Target, DUF3253 domain-containing protein: MLQNKKVCDLPADISATILFVAAQRGTEKSTCPSEIARMLFPGDWRKHMKDVVDVAIDLHHKNIVTITQKGMPIDVNHIKGPIRIKIV

Starting antibody Fv, numbered sequentially along each chain: VH: QVQLQQSGPRLVRPSQTLSLTCAISGDSISGRVRKYNWIRQSPSRGLEWLGYTLYLNSWHNDYAVSVKSRITVNPDTSRNQFTLQLNSVTPEDTALYYCAREDRLLVIEYWGQGTLVTVSS VL: QSALTQPASVSGSPGQSITISCTGTSSDISRIPAVSWYQQHPDKAPKVLLYYVSYRASGVSSRFSGSKSGNTASLTISGLQAEDQADYHCSSFKSSELFVFGGGTKLTVL

Predicted starting complex, target first:
């Protein structure tokens, strides 16, 4: 059995991690879901990529972060390919 | 439920180090990705954020520019607490000091009860 | 000087509605997304009322509401009651300092 944080706590830890990393990067630089996933789930990060993206979308809807591809804002309801996350 | 209990002296002489402790119950200081902050309040400056400690794979700290040269915030995992040290205090450091846990998403939900620290000769 | 500007005081009579403003003082702050509001009674620690502009914290009356337009966030208290007499602080995120507070507003209920 995995000795991990409770499932109901994962979105909160992901959110705090996104905000910590994005804040350190400032408004001119970005982070990505794989970086966040690797920090929180180093041995299992690929399985948590969707969890990270879902939290990033929630933060975007709350106008806390911007989600982009190739420097351009995107429709978060139709994401394809790598994304970047920036503090607003 | 998380509770924050403050302790430390209420009178400090100028040029000395102000040292306060915040004990945490209901959660581990390193168990969640949460910032543990020090905030102070004075009539002239209102609420003023001072700095935090955060565990995310290792310990991280950041401090307000106004105090960055004089401040240290240290976690103590074995006692489940964190401390504020503010060096070379002056009467302008007289304030009501709070420890606080920032919940996810830039919200300070848990506050200690506050410690009024007077800096005077 | 606070990066978030609030009026020093506001007043109202029981049953009225009042609004407290919180305005960013620079263009960087006009994009601050995570405005929170705290209530502080005398000799008590602040208590969060609203976060992310308009979300109420657990147990907070629906008489408290929040909004944002441009660089200004607003806290509105409807049906003003005597126990609403307190200090009110806004806070937000600023890229050079992660957490900033407004100067505070003293609400007097007359």
């Amino acid at each position: 059995m995995l000795q991990n944080k409770k499932v109901c706590d994962l979105p909160a830890d992901i959110s705090a991690t996104i905000l910590f990393v994005a804040a350190q990067r400032g408004t001119e630089k970005s982070t990505c879901p794989s970086e966040i996933a690797r920090m929180l789930f180093p041995g299992d990060w690929r399985k948590h990529m969707k969890d990270v993206v879902d939290v990033a979308i929630d933060l975007h809807h709350k106008n806390i972060v911007t989600i982009t591809q190739k420097g351009m804002p995107i429709d978060v309801n139709h994401i394809k390919g790598p994304i970047r996350i920036k503090i607003v | 439920q998380v509770q924050l209990q403050q302790s430390g002296p209420r009178l400090v002489r100028p040029s000395q180090t102000l040292s306060l402790t915040c004990a945490i119950s209901g959660d581990s200081i390193s168990g969640r990705v949460r910032k543990y902050n020090w905030i102070r309040q004075s009539p002239s400056r209102g609420l003023e954020w001072l700095g935090y400690t955060l565990y995310l794979n290792s310990w991280h700290n950041d401090y307000a520019v106004s105090v960055k040269s004089r401040i240290t915030v240290n976690p103590d995992t074995s006692r489940n607490q964190f401390t504020l040290q503010l060096n070379s205090v002056t009467p302008e450091d007289t304030a009501l000091y709070y420890c606080a846990r920032e919940d996810r998403l830039l919200v300070i939900e848990y506050w200690g009860q506050g410690t009024l620290v007077t800096v005077s000769s | 000087q606070s990066a978030l500007t609030q009026p020093a005081s506001v007043s109202g009579s029981p049953g009225q509605s009042i609004t407290i403003s919180c305005t960013g003082t620079s263009s960087d702050i006009s994009r601050i997304p995570a405005v929170s509001w705290y209530q502080q009674h005398p000799d008590k620690a602040p208590k969060v009322l609203l976060y992310y502009v308009s979300y109420r914290a657990s147990g907070v009356s629906s008489r408290f509401s929040g909004s944002k337009s441009g660089n200004t966030a607003s806290l509105t208290i409807s049906g003003l009651q005597a126990e609403d007499q307190a200090d009110y602080h806004c806070s937000s995120f600023k890229s050079s300092e992660l957490f900033v507070f407004g100067g505070g507003t003293k609400l007097t209920v007359l």

All structures and binding outcomes here are computed predictions, not measurements.

## Variant 1

What is the binding outcome of heavy Asn57Tyr/light Pro33Leu?

Result: Greatly impaired predicted binding. In the parent, the best design so far, heavy Asn57 grazes target Met39 and light Pro33 rests against target Asn63 and Ile64. The variant cannot be placed reliably, so neither mutation can be singled out.

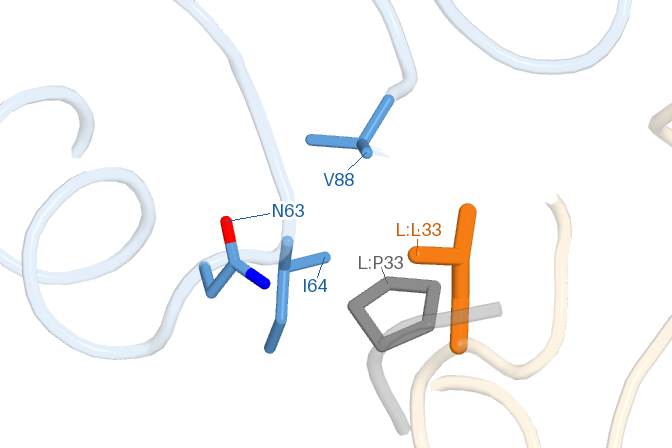
Light Pro33Leu overlaid on the parent's pose, with the old side chain gray, the new one orange, and target Asn63, Ile64 and Val88 blue. Here and below, any dashes link polar atoms that lie close in one sampled model; the text follows the consensus of the predictions, so the two can differ.

## Variant 2

How would you describe the impact of heavy Leu54Phe/heavy Arg104Gly/light Phe93Thr on binding?

Result: Negative, the prediction says. The parent sets heavy Leu54 against target Phe20 and light Phe93 against target Ile87, while heavy Arg104 brushes target Ala12. Reshaping the hydrophobic contacts may be costly, but no dependable pose confirms this.

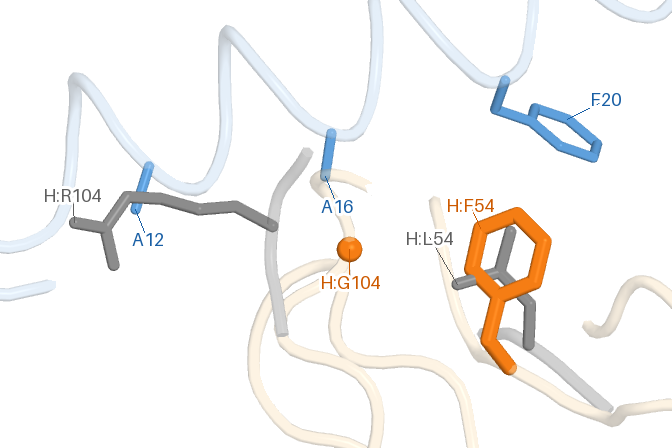
Heavy Arg104Gly/Leu54Phe overlaid on the parent's pose, near target Ala12, Ala16 and Phe20.

## Variant 3

Should we worry about binding with heavy Leu56Lys/heavy Arg104Ser/light Tyr55His?

Result: Yes, it is predicted to worsen sharply. Heavy Leu56 in CDR-H2 originally meets target Thr17, Phe20 and Met39, and light Tyr55 meets target Lys62. A charged lysine probably suits leucine's largely nonpolar patch poorly, though the pose is uncertain and all three mutations could contribute.

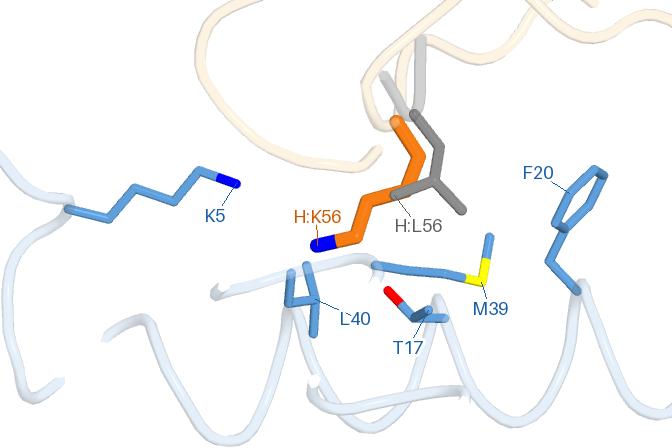
Heavy Leu56Lys overlaid on the parent's pose, near target Thr17, Phe20 and Met39.

## Variant 4

For binding, is heavy Gly31Trp/Leu56Gln/Leu105Met an upgrade or a downgrade?

Result: A large predicted downgrade. Heavy Gly31, which skims target Lys5, becomes bulky, heavy Leu56 turns polar, and heavy Leu105, against target Leu19, becomes more flexible. Without a trustworthy pose, these effects cannot be separated.

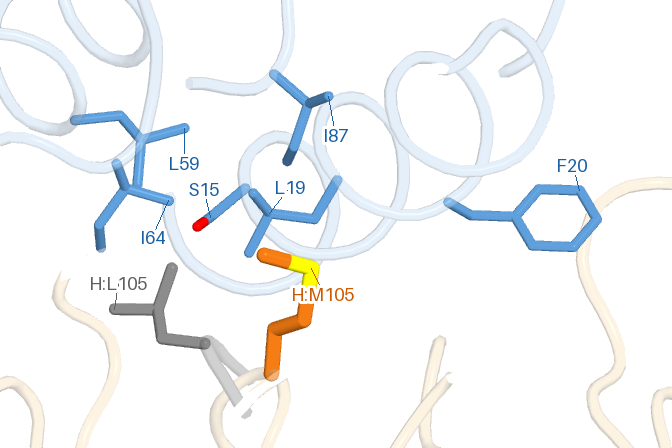
Heavy Leu105Met overlaid on the parent's pose, near target Leu19, Phe20 and Ile64.

## Variant 5

How does binding fare with light Pro33Leu/Tyr52Thr/Tyr55Val?

Result: Essentially unchanged in the prediction, so the parent stays. Light residue 33 trades target Asn63 and Ile64 for Val88, light residue 52 now only grazes target Lys62 and Ile64, and light residue 55 leaves Lys62. Heavy Leu105 moves from target Leu19 to Lys62, perhaps compensating.

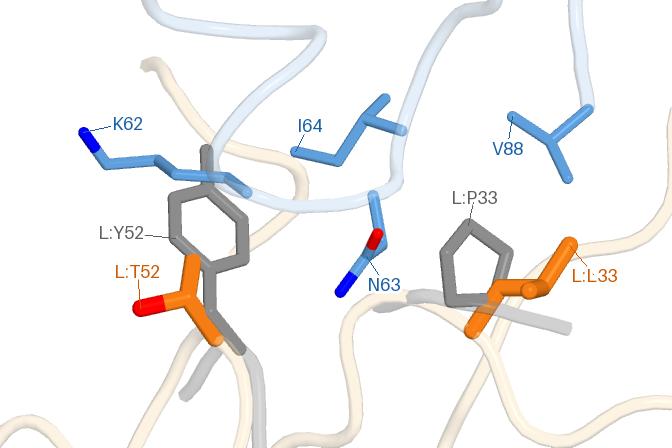
Light Pro33Leu/Tyr52Thr with target Lys62, Asn63, Ile64 and Val88.

## Variant 6

What impact does heavy Arg32Asn have on binding?

Result: A negative one, as modelled. Heavy Arg32 in CDR-H1 forms a salt bridge with target Asp9. Neutral asparagine cannot replace that charge pairing, a plausible explanation even though the new pose is unresolved.

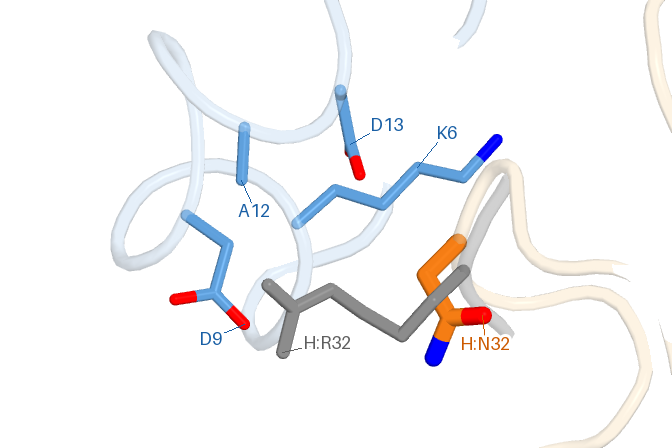
Heavy Arg32Asn with target Lys6, Asp9, Ala12 and Asp13.

## Variant 7

Is heavy Leu56Trp a concern for binding?

Result: Yes, binding is expected to fall steeply. No reliable pose emerges, but tryptophan may be too large for leucine's place against target Thr17, Phe20 and Met39. Hydrophobicity alone seems insufficient here.

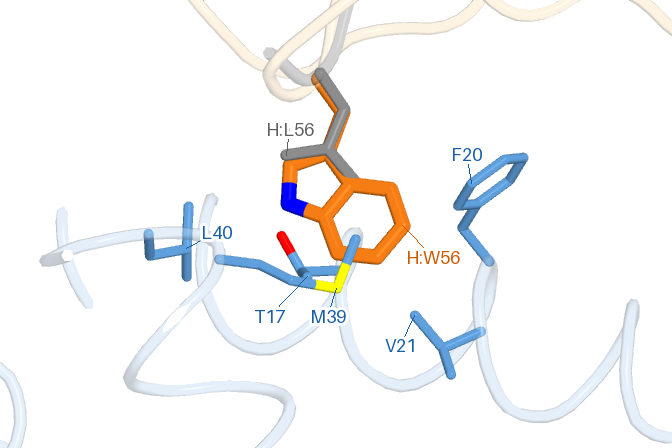
Heavy Leu56Trp overlaid on the parent's pose, near target Thr17, Phe20 and Met39.

## Variant 8

Does heavy Arg34Ser/light Pro33Ser upgrade or downgrade binding?

Result: A predicted upgrade, and this becomes the parent. Heavy residue 34 gives up its salt bridge to target Asp13. Light Ser33 replaces proline's packing against target Asn63 and Ile64 with a hydrogen bond to the Asn63 backbone. The pose shifts, and either mutation could be responsible.

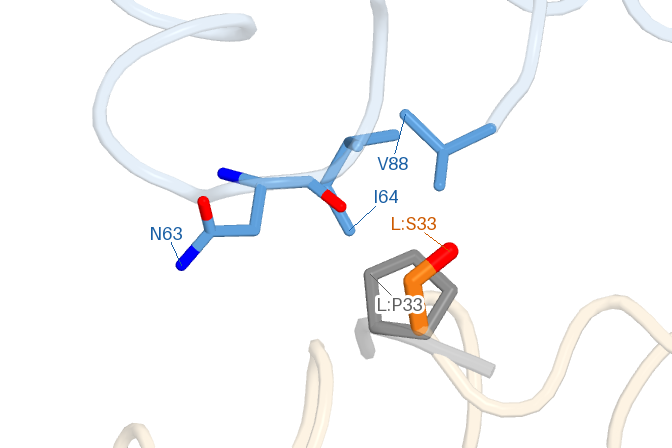
Light Pro33Ser with target Asn63, Ile64 and Val88.

## Variant 9

How would you characterise binding after heavy Ser34Arg/Lys35Phe/Arg104His?

Result: Severely impaired, by prediction. In a different pose, heavy residue 35 leaves target Phe20 for Lys62, heavy His104 gains contact with target Ala12, and the restored heavy Arg34 finds no steady partner. The rearrangement may matter more than any single contact.

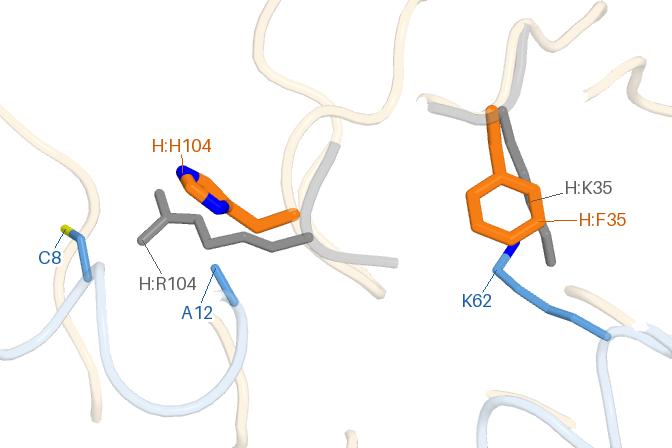
Heavy Lys35Phe/Arg104His with target Cys8, Ala12 and Lys62, the parent overlaid on the new pose.

## Variant 10

What effect does heavy Ser30Phe/Glu102Pro/Arg104His have on binding?

Result: Positive, the prediction says, and all three carry forward. None of these positions previously held a steady contact. Now heavy Phe30 meets target Leu2, while heavy His104 in CDR-H3 lies against target Ala12 and Ser15, its backbone hydrogen-bonding to Ser15 and Ala16. Heavy Pro102 has no lasting contact but may stiffen that loop.

The shifted pose also brings heavy Leu106 onto target Leu19 and separates heavy Arg32 from target Asp9. No mutation can take sole credit.

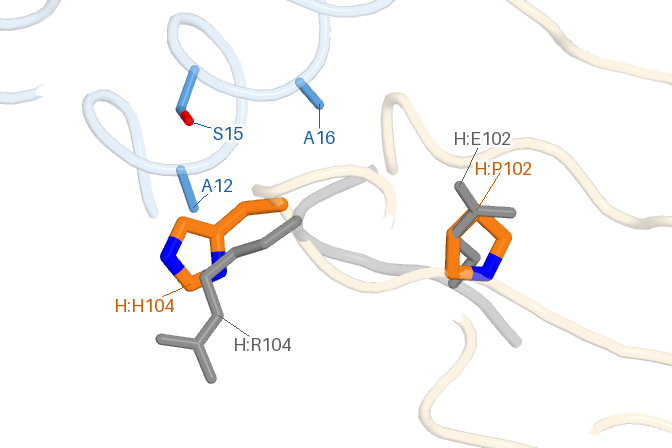
Heavy Arg104His/Glu102Pro with target Ala12, Ser15 and Ala16.

## Variant 11

Should we worry about binding with light Arg31Ile?

Result: Yes, it is predicted to become far weaker. Light Arg31 in CDR-L1 hydrogen-bonds to the backbone of target Ala23 and lies along Gly26, Thr27 and Ile87. Isoleucine lacks that reach and side-chain hydrogen bonding, a likely cause, although its pose is uncertain.

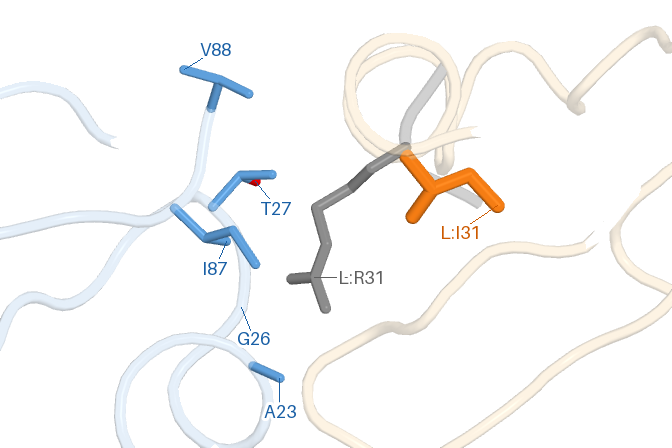
Light Arg31Ile overlaid on the parent's pose, near target Ala23, Gly26, Thr27 and Ile87.

## Variant 12

Is light Arg31Leu/Phe93Tyr a step up or down for binding?

Result: A step down, as computed. Light Tyr93 keeps phenylalanine's contacts with target Ala23 and Ile87, but light Leu31 retains none of arginine's, and the pose shifts. This again suggests that the arginine matters.

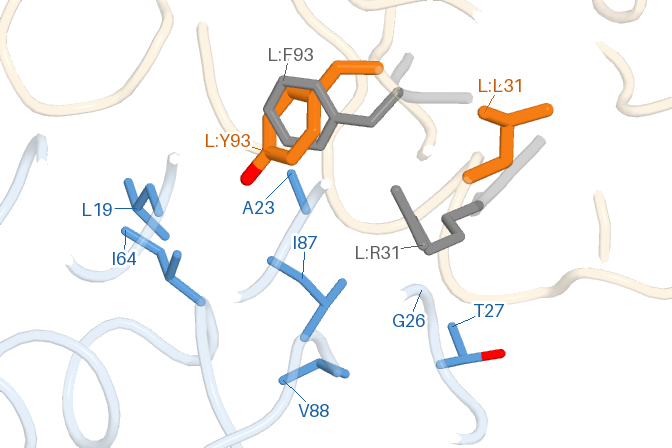
Light Arg31Leu/Phe93Tyr with target Ala23, Gly26, Thr27 and Ile87.

## Variant 13

What is the binding outcome of heavy Val33Met?

Result: Greatly impaired predicted binding. Heavy Val33 nestles against target Asp13 and Ala16, whereas methionine holds no steady contact. The pose shifts, and light-chain packing against target Lys62, Ile87 and Val88 is reduced. A compact side chain probably fits better.

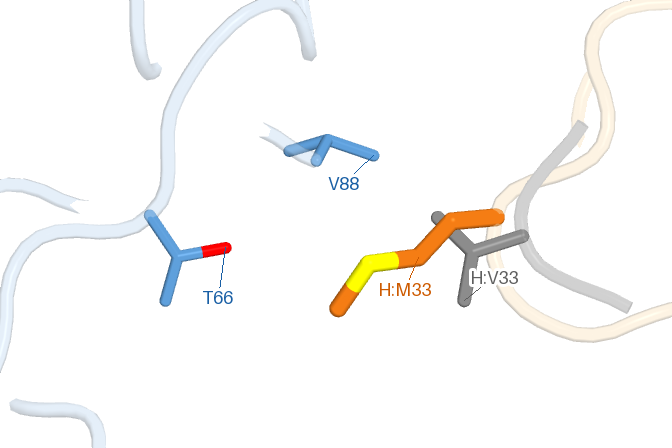
Heavy Val33Met with target Thr66 and Val88, the parent overlaid on the new pose.

## Variant 14

How would you describe the impact of heavy Phe30Met/heavy Arg32Tyr/light Tyr55Glu on binding?

Result: Strongly negative, as modelled. Heavy Tyr32 engages target Lys6, Asp13 and Leu40, where arginine only brushed Cys8 and Asp13. However, heavy residue 30 loses target Leu2, and light residue 55 loses its packing and hydrogen bond with target Lys62, despite glutamate's complementary charge. These losses may outweigh the gains.

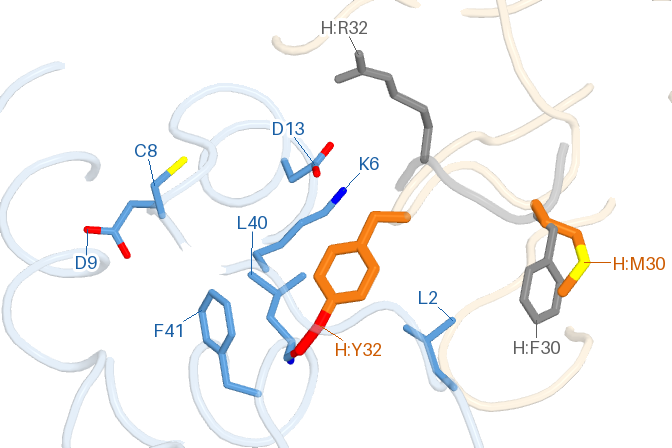
Heavy Arg32Tyr/Phe30Met with target Leu2, Lys6, Asp13 and Leu40.

## Variant 15

Is heavy Lys35Phe a concern for binding?

Result: No, it is predicted to enhance binding, and it joins the parent. Both side chains contact target Phe20, but an aromatic ring probably suits it better than a charged chain. Heavy Leu56 also regains target Thr17. The same mutation appears in the much poorer variant 9, so context seems to matter.

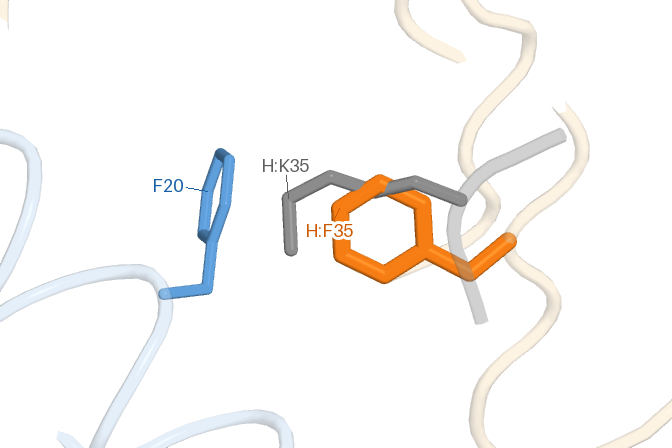
Heavy Lys35Phe with target Phe20.

## Variant 16

For binding, is heavy Asn57Met an upgrade or a downgrade?

Result: Neither; a sideways move is predicted, and the parent stays. This CDR-H2 position exchanges target Pro42 for Met39, apparently an even trade.

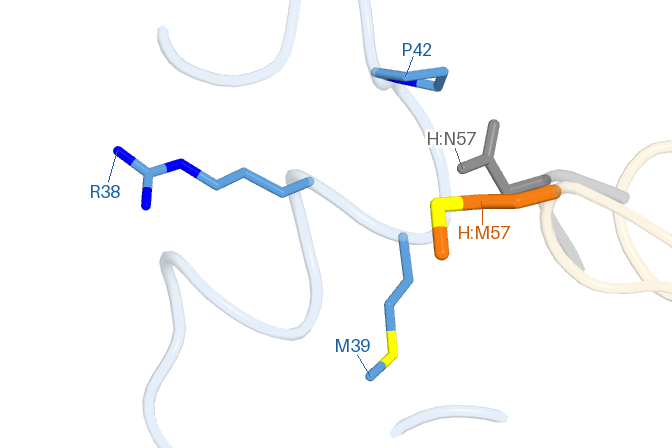
Heavy Asn57Met with target Arg38, Met39 and Pro42.

## What the predictions favor

Variant 15 is best overall, with far better predicted binding than the start. It carries heavy Ser30Phe/Arg34Ser/Lys35Phe/Glu102Pro/Arg104His and light Pro33Ser.

Its sequence: VH: QVQLQQSGPRLVRPSQTLSLTCAISGDSIFGRVSFYNWIRQSPSRGLEWLGYTLYLNSWHNDYAVSVKSRITVNPDTSRNQFTLQLNSVTPEDTALYYCARPDHLLVIEYWGQGTLVTVSS VL: QSALTQPASVSGSPGQSITISCTGTSSDISRISAVSWYQQHPDKAPKVLLYYVSYRASGVSSRFSGSKSGNTASLTISGLQAEDQADYHCSSFKSSELFVFGGGTKLTVL

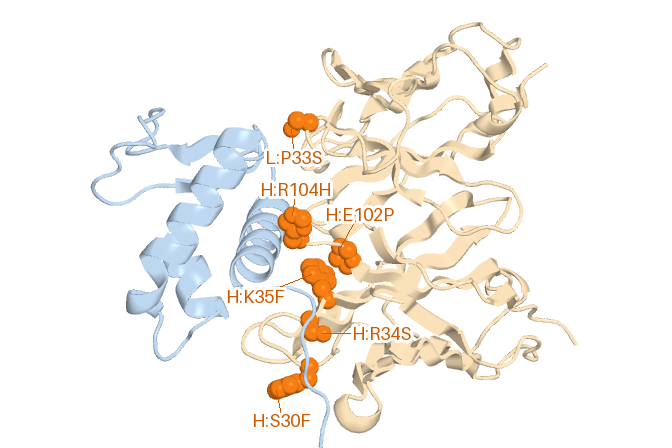
The final complex, with the target pale blue, the binder pale orange, and side chains differing from the start as orange spheres.

The predictions favor hydrophobic and aromatic side chains around target Leu19 and Phe20, supplied by heavy Phe35, Tyr52, Leu54, Leu105 and Leu106. Nearby, heavy Leu56 fits against target Thr17, Met39 and Leu40, and light Phe93 covers target Ala23 and Ile87.

Around this core, they favor polar partners. Heavy Arg32 pairs with target Asp13, heavy His104 makes backbone hydrogen bonds at target Ser15 and Ala16, and light Arg31, Ser33 and Tyr55 hydrogen-bond to the target's backbone.

They disfavor enlarging heavy Val33 or Leu56, neutralising heavy Arg32, and making light Arg31 aliphatic. Polar replacements for heavy Leu56 also look best avoided, though that evidence comes only from combined mutations.